# Side-chain variants of a minibinder against a Clostridium baratii isomerase/acetyltransferase

The target is an isomerase/acetyltransferase from Clostridium baratii.

Target sequence: MRVLIGSDFKCSDFKNQIKEHLINKGFEVIDKTEGGNFDFFEAATLVSAGILNNEGVRAIVIDEYGTGSFNICAKHKGIVCAQVSDEHSAKMTRDHNNTSIITIGSKVTSLEIAKRICEKFISSEYSGGRHQIRVDMLNKMA

Starting binder sequence: NNDDLRNAVYMIVAYGMSLIAQAKREGYVSKESKKAAQKIYSKLRALKKEAKRLRNRELEDLAEEYIQKMKALRDA

Co-folded model of the target and the binder:
């Protein structure tokens, strides 16, 4: 499974530690913001385009609070994005909402919790049957 | 419509962001990147016209920003 990751420049170290953790767990990780001086708009745009281009199946965008990146990712037709701060929400959003992109705030969530959030998000399966109605409602609201 | 236009602009802008980042990593702009910058420039001009027709100032300004950035890569 290919996973996309990105962050604004301020959160590069936080992102890199998550990236290394996921690589060590055996995931193929593509860093859309590697070596760049990107703001949250650019990071979210690069990652969202990557998902729409089928460069990855799931993605993670990090900024200080997660809200800026969420607002940008959510503007893309065809993307289901969730702002996540805990492991249970990460699992639930995949299980119930077929979320392709999560955003994480480096000032909201500790690095260790963020690593677990990302693992849970990436490994969780979408159960399309009984949950498709809920995803359709979210798409209508967005 | 505006949603389809927004996605189109964002997708082309993302290609431009990637070319800029590649040039920074490499320290120069390759022939392939100059050719790609010209293609992106042409697409952004068309998208800017459509944003203007639809009175979408946000997308018009974003397209113009990256038109200038692609000219700079092309001419590097």
């Amino acid at each position: 499974m290919r996973v996309l990751i990105g962050s604004d420049f301020k959160c590069s170290d936080f992102k890199n530690q998550i990236k290394e953790h996921l690589i060590n767990k055996g995931f193929e990780v593509i860093d859309k913001t590697e070596g760049g001086n990107f703001d949250f708009f650019e990071a979210a745009t690069l990652v969202s385009a990557g998902i729409l281009n089928n460069e990855g199946v799931r993605a993670i965008v990090i900024d200080e609070y997660g809200t800026g990146s969420f607002n940008i990712c959510a503007k893309h037709k065809g993307i289901v994005c969730a702002q996540v701060s805990d492991e249970h929400s990460a699992k639930m959003t995949r299980d119930h909402n077929n979320t392709s992109i999560i955003t994480i705030g480096s000032k909201v969530t500790s690095l260790e919790i963020a690593k677990r959030i990302c693992e849970k998000f990436i490994s969780s399966e979408y159960s399309g049957g009984r949950h498709q109605i809920r995803v359709d409602m979210l798409n209508k609201m967005a | 419509n505006n949603d389809d236009l927004r996605n189109a602009v964002y997708m082309i802008v993302a290609y431009g962001m990637s070319l800029i980042a590649q040039a920074k990593r490499e320290g120069y702009v390759s022939k392939e990147s100059k050719k790609a910058a010209q293609k992106i420039y042409s697409k952004l001009r068309a998208l800017k016209k459509e944003a203007k027709r639809l009175r979408n100032r946000e997308l018009e300004d974003l397209a113009e920003e990256y038109i200038q950035k692609m000219k700079a890569l092309r001419d590097a």

All structures and effects below come from computing and comparing predicted interfaces, not from measurement.

(1) Met11Arg, in binder helix 1, is expected to hurt relative to the starting design, which serves as the first reference. The methionine lies against Ala49 and Leu52 on a target helix, whereas the arginine variant cannot be placed on the target with confidence. A charged group is probably a poor partner for these two nonpolar side chains. Met11 stays.

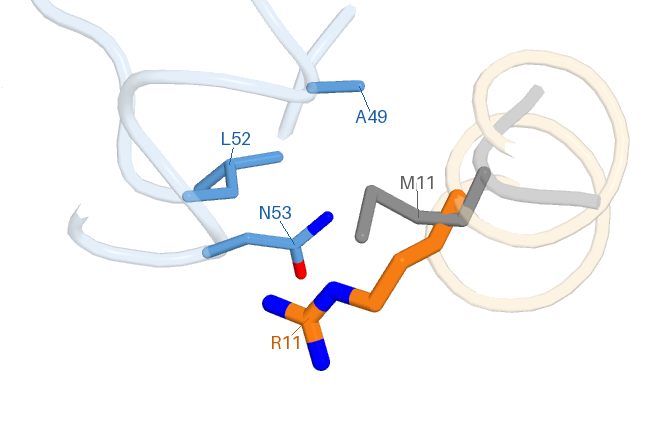
Met11Arg beside target Ala49, Leu52 and Asn53, with the old side chain in gray, the new one in orange and target residues in blue. Dashes in these pictures mark polar contacts in a single prediction; the text counts only contacts that most of the models share.

(2) Asn7Arg, one turn earlier on the same helix, is predicted to hurt. In the reference, the asparagine rests against target loop residues His76 and Lys77 and hydrogen bonds to the backbone of Lys77. The variant has no reliable bound position. Arginine may be too long to reproduce that bond, and it brings positive charge toward a lysine-bearing patch. The edit is dropped.

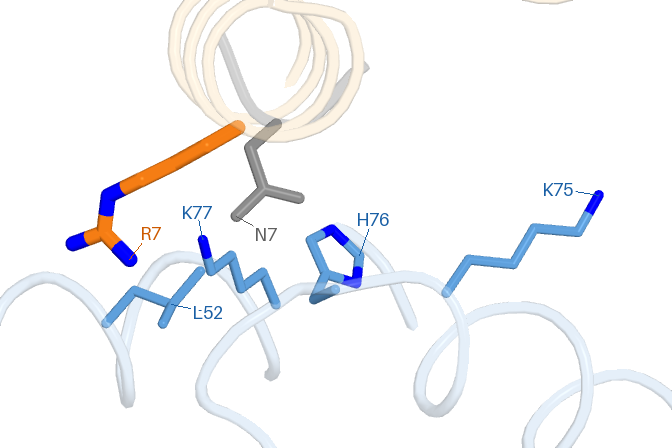
Asn7Arg with target Leu52, Lys75, His76 and Lys77.

(3) Asn7Tyr is also expected to hurt. The asparagine's contacts with target His76 and Lys77 give way to an uncertain binding arrangement. Tyrosine can form hydrogen bonds, but its hydroxyl sits at the far end of a rigid ring, probably out of position for the target backbone. The reference is unchanged.

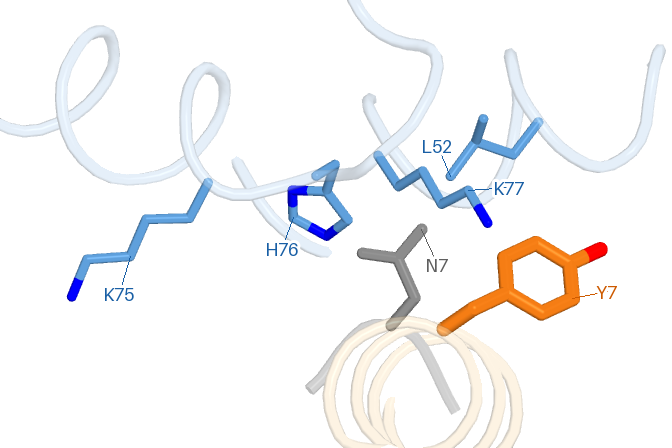
Asn7Tyr near target Leu52 and the stretch from Lys75 to Lys77.

(4) For Ala21Val, farther along binder helix 1, the prediction is that the edit hurts. Alanine only grazes target loop residue Phe38, and with valine no dependable complex emerges. So light a contact explains little, although a side chain that branches right beside the backbone may be the wrong shape here. Valine is not kept.

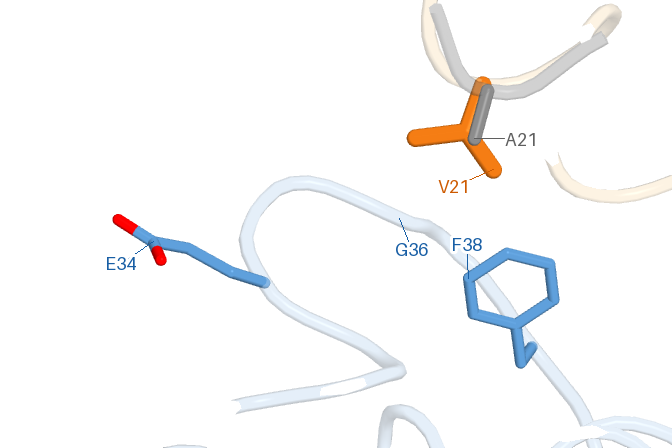
Ala21Val alongside target Glu34, Gly36 and Phe38.

(5) Asn7His is expected to hurt and is set aside. Histidine can both donate and accept hydrogen bonds, as asparagine does, yet the variant's placement on the target is unresolved. The bond to the backbone of target Lys77 seems to need a particular geometry, which polarity alone does not supply.

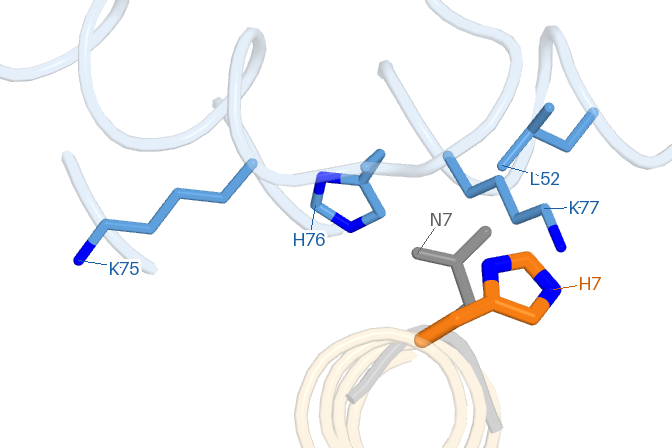
Asn7His shown with target Leu52, Lys75, His76 and Lys77.

(6) With Asn7Ser, the computed effect is again to hurt. The variant has no trustworthy bound position, and serine may be too short to reach the backbone of target Lys77 while lying against His76. Since both larger and smaller replacements fare worse, asparagine appears well matched to this loop, and it is retained.

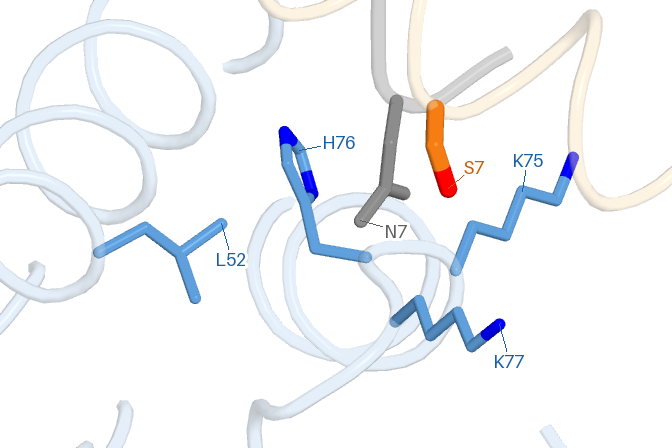
Asn7Ser next to target Leu52, Lys75, His76 and Lys77.

(7) Ala21His is expected to help greatly. Where alanine only brushes target Phe38, histidine packs against both Phe38 and Gly35 and forms a hydrogen bond to the backbone of Glu34. Its flat, polar ring plausibly suits a loop that offers an aromatic side chain and accessible backbone, providing reach and hydrogen bonding that valine lacks. This variant becomes the reference.

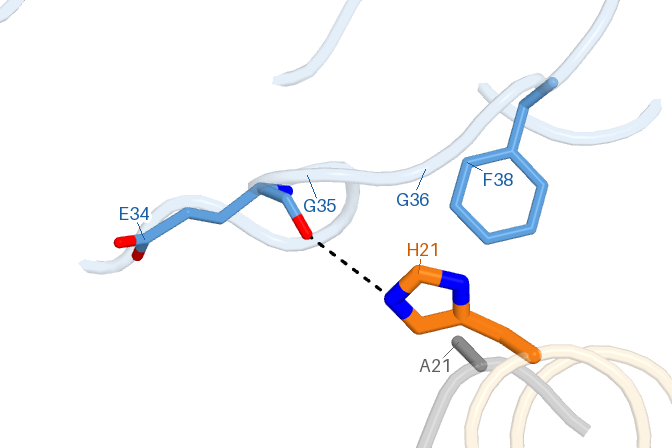
Ala21His with target loop residues Glu34, Gly35, Gly36 and Phe38.

(8) Met17Arg, in binder helix 1, is predicted to hurt severely. Methionine spreads across Phe41, Glu42, Thr45 and Leu46 on a target helix, while the arginine variant yields no credible complex. Although target Glu42 could in principle pair with arginine, the surrounding surface probably favors a nonpolar side chain over a partly buried charge. The reference stands.

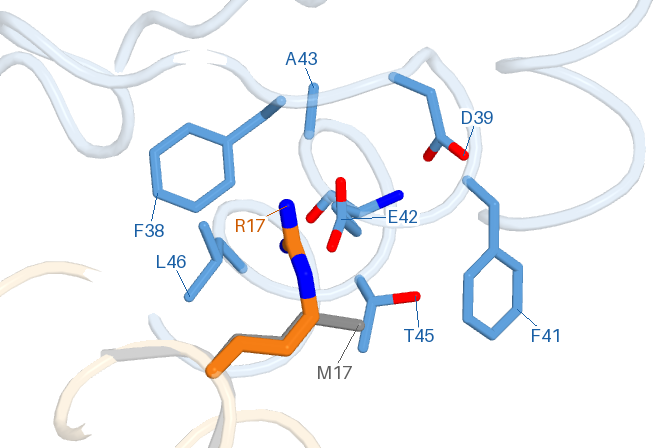
Met17Arg, laid onto the earlier design's pose, among target Phe38, Phe41, Glu42, Thr45 and Leu46.

(9) Ala14Gly is expected to hurt by a large margin. This alanine in binder helix 1 makes only glancing contact with target Thr45, Leu46 and Ala49, yet without its methyl group the binder's position becomes uncertain. Glycine may leave a gap between the helices, and its flexibility may also destabilize the binder helix. The edit is not carried forward.

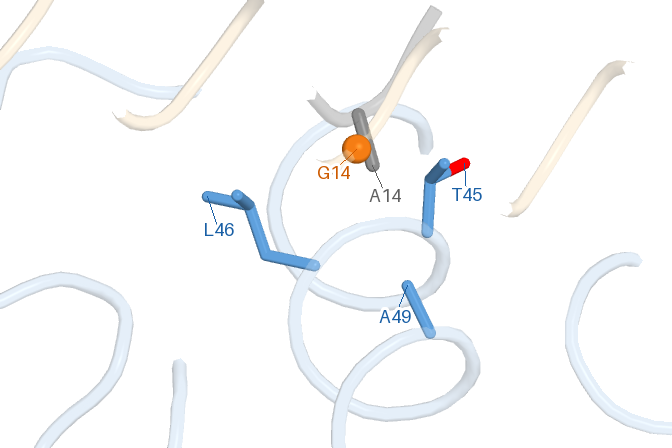
Ala14Gly opposite target Thr45, Leu46 and Ala49.

(10) Ala14Val, which enlarges the same side chain, is likewise expected to hurt greatly. No reliable arrangement replaces the light contact with target Thr45, Leu46 and Ala49. Taken with step 9, this suggests room for a methyl group and little more, though both replacements also favor helices less than alanine does. Ala14 stays.

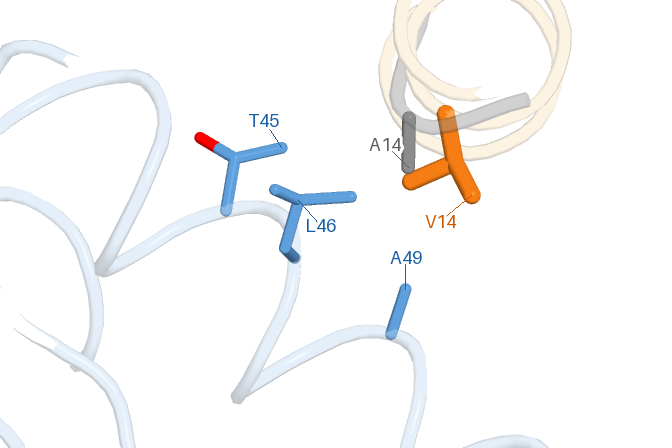
Ala14Val facing target Thr45, Leu46 and Ala49.

(11) Met17Gly hurts badly in the prediction. It removes the entire side chain that covers target Phe41, Glu42, Thr45 and Leu46, and the variant cannot be confidently positioned. Lost packing is a likely cause, perhaps compounded by a more flexible helix. The reference keeps its methionine.

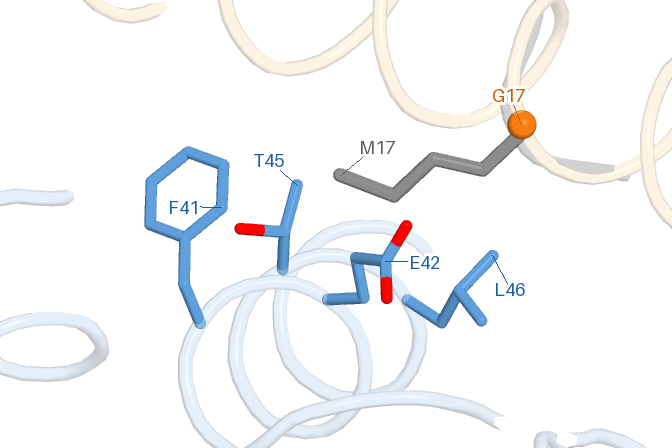
Met17Gly, superimposed on the earlier design's pose, with target Phe41, Glu42, Thr45 and Leu46.

(12) Met17Leu is expected to hurt, though less than arginine or glycine. Leucine keeps the contacts with target Glu42, Thr45 and Leu46 but no longer reaches Phe41, and elsewhere binder Asn7 loses its packing against target His76. Nonpolar character alone thus seems insufficient, as this shape gives up contacts without adding any. The edit is discarded.

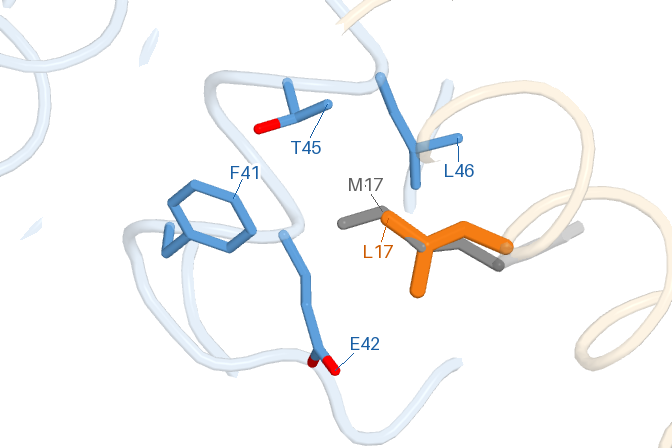
Met17Leu against target Phe41, Glu42, Thr45 and Leu46.

(13) Tyr15Gln, in binder helix 1, is expected to help. The tyrosine hydrogen bonds to target Asn53 in the starting design, but it has no persistent target contact in the current reference, and neither does the glutamine. The contacts therefore do not explain the gain. Gln15 joins His21 in the new reference.

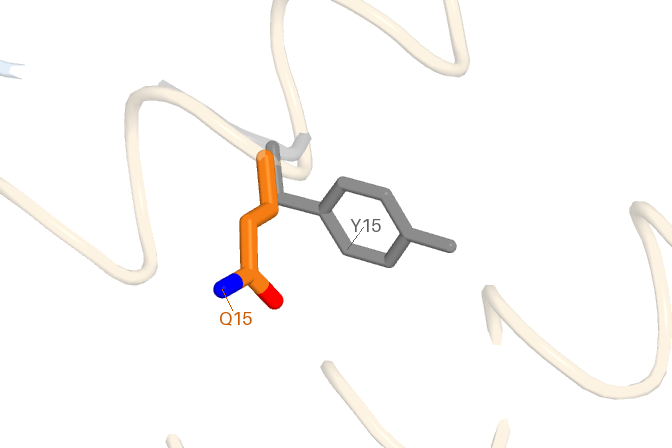
Tyr15Gln, with no target residue near enough to be drawn.

(14) Arg6Trp, early in binder helix 1, is predicted to hurt substantially. Both side chains lie against target Lys75, and the variant even adds a contact between binder Tyr10 and target Thr45, so the contacts offer no clear cause. A flexible, polar side chain may suit this charged neighborhood better than a bulky ring. Arg6 is retained.

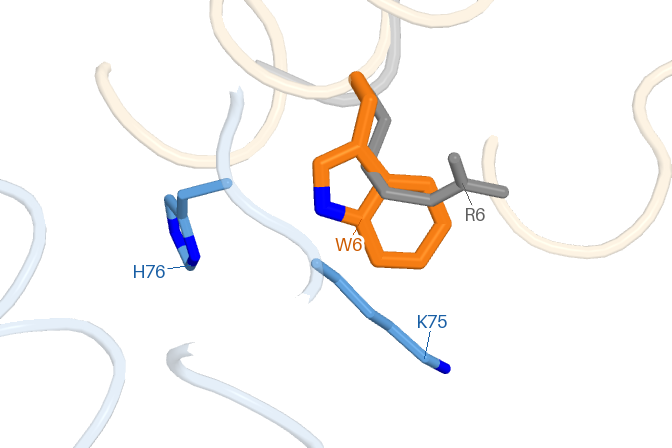
Arg6Trp beside target Lys75 and His76.

(15) Ser42Lys is expected neither to help nor to hurt appreciably. The position is in binder helix 2, and neither serine nor lysine makes a lasting contact with the target. A neutral result is consistent with adding charge outside the interface. The reference remains as it is.

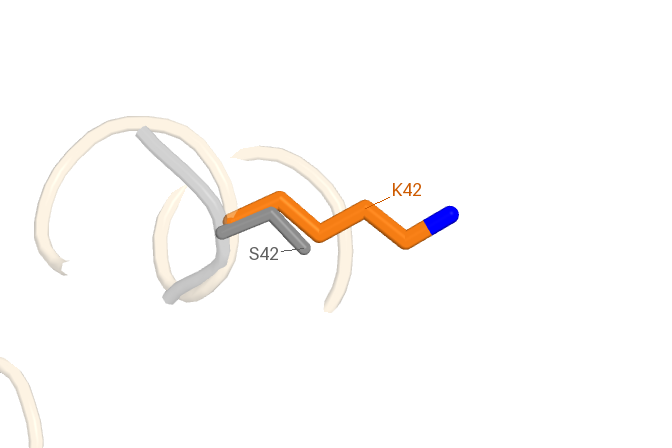
Ser42Lys, with no target residue close enough to appear.

(16) Met17Ile is expected to help by a wide margin. Isoleucine keeps methionine's contacts with target Glu42, Thr45 and Leu46 and exchanges Phe41 for Phe38, while binder Val13 takes up packing against target Phe41. Binder His21 now hydrogen bonds to target Glu42 instead of the Glu34 backbone, and binder Arg6 comes close to the like charge of target Lys75. Unlike leucine, isoleucine branches next to the backbone, which may let the helix settle so that both target phenylalanines are covered, outweighing any repulsion. The edit is carried into the reference.

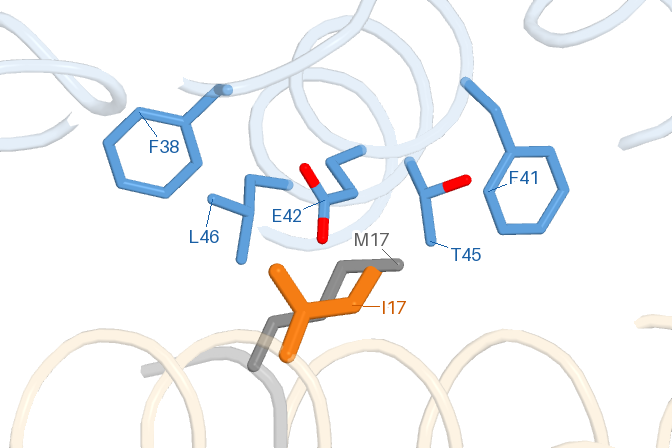
Met17Ile among target Phe38, Phe41, Glu42, Thr45 and Leu46.

(17) Tyr10Thr, in binder helix 1, leaves predicted binding about the same. Tyrosine lies against target Phe41, Lys75 and His76, whereas threonine contacts Ala49 and His76 and hydrogen bonds to the latter. Binder Arg6, Asn7 and Ala14 gain packing against target His76, Leu52 and Leu46, respectively, while binder Asn7 and Val13 lose theirs against target Lys77 and Phe41. The gains and losses appear to cancel, and Tyr10 stays.

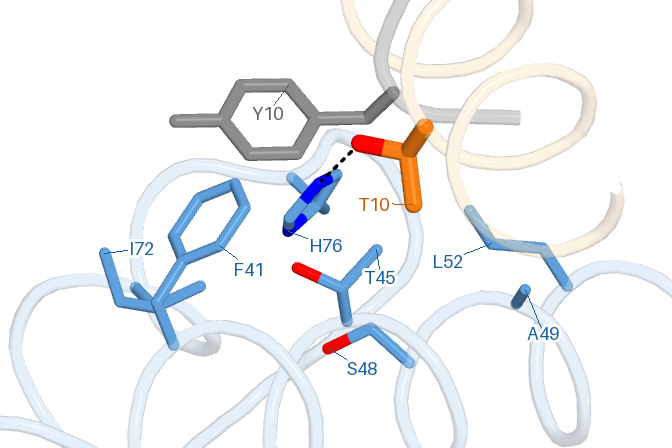
Tyr10Thr with target Phe41, Thr45, Ser48, Ala49, Leu52, Ile72 and His76.

(18) From Tyr10Phe, little change is expected. Phenylalanine meets the same target residues as tyrosine, namely Phe41, Lys75 and His76. This suggests that the ring does the packing and the hydroxyl contributes little. The edit is not adopted.

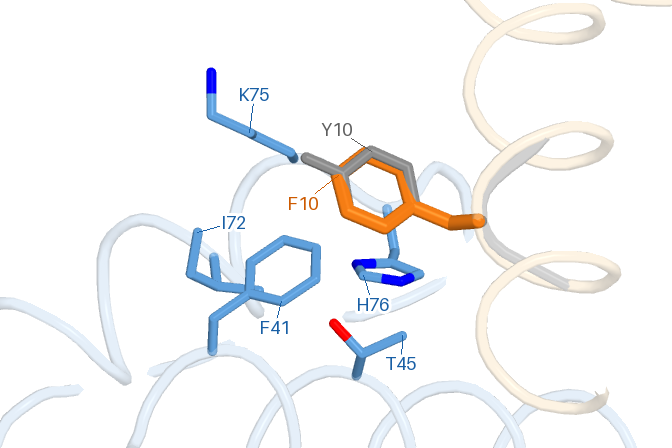
Tyr10Phe near target Phe41, Thr45, Ile72, Lys75 and His76.

(19) Ser18Glu, in binder helix 1, is predicted to be roughly neutral. Serine only skims target Leu46, while glutamate packs against it and forms a salt bridge with target Lys32. The added pairing may only repay the cost of taking charged groups partly out of water and restraining two flexible side chains. The reference keeps Ser18.

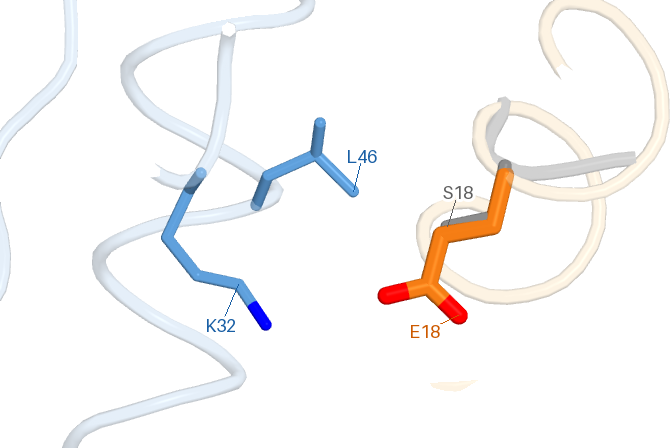
Ser18Glu with target Lys32 and Leu46.

The best design overall is Tyr15Gln/Met17Ile/Ala21His, combining steps 7, 13 and 16. Its interface is modelled with confidence, and the three edits together are expected to help greatly relative to the starting design.

Final binder sequence: NNDDLRNAVYMIVAQGISLIHQAKREGYVSKESKKAAQKIYSKLRALKKEAKRLRNRELEDLAEEYIQKMKALRDA

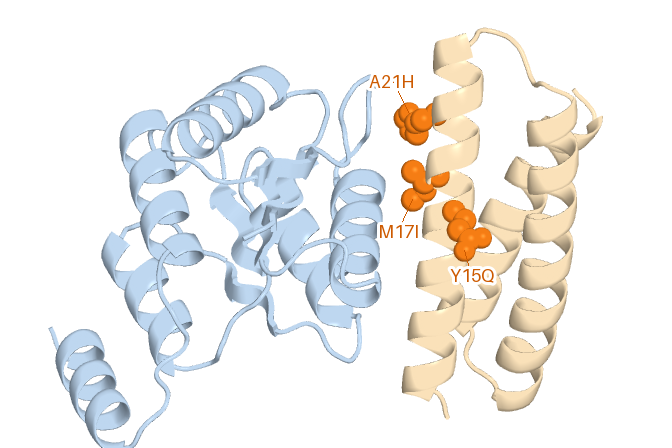
The whole final complex, with the target in pale blue, the binder in pale orange and the side chains changed by Tyr15Gln/Met17Ile/Ala21His as orange spheres.

For this target, the predictions favor a binder that lays one helix across the target's helical surface from Phe41 to Leu52 and reaches a loop at each end. In the middle, they favor nonpolar side chains of particular shapes: binder Ile17 against target Phe38, Glu42, Thr45 and Leu46, a small alanine at binder position 14, and binder Met11 against target Ala49 and Leu52. Target Phe41 is covered by binder Tyr10 and Val13, together with Leu62 and Tyr66 from helix 3. Of these four, only position 10 is varied, and it accepts phenylalanine or threonine about as well as tyrosine.

At the ends, the predictions favor polar side chains with suitable reach. Binder Asn7 hydrogen bonds to the backbone of target Lys77, and binder His21 combines ring packing against target Phe38 with a hydrogen bond to Glu42. Binder Asp4 and Glu58 form salt bridges with target Lys77 and Lys75, respectively, although no edit tests their contribution. Glutamine is preferred to tyrosine at binder position 15, for reasons the contacts do not show.

On the binder, the predictions argue against replacing Asn7, and against arginine at 11 or 17, glycine at 14 or 17, valine at 14 or 21, leucine at 17 and tryptophan at 6. An extra salt bridge from binder position 18 brings no clear benefit. Overall, they favor a closely fitted nonpolar center with a well-placed hydrogen bond at either end.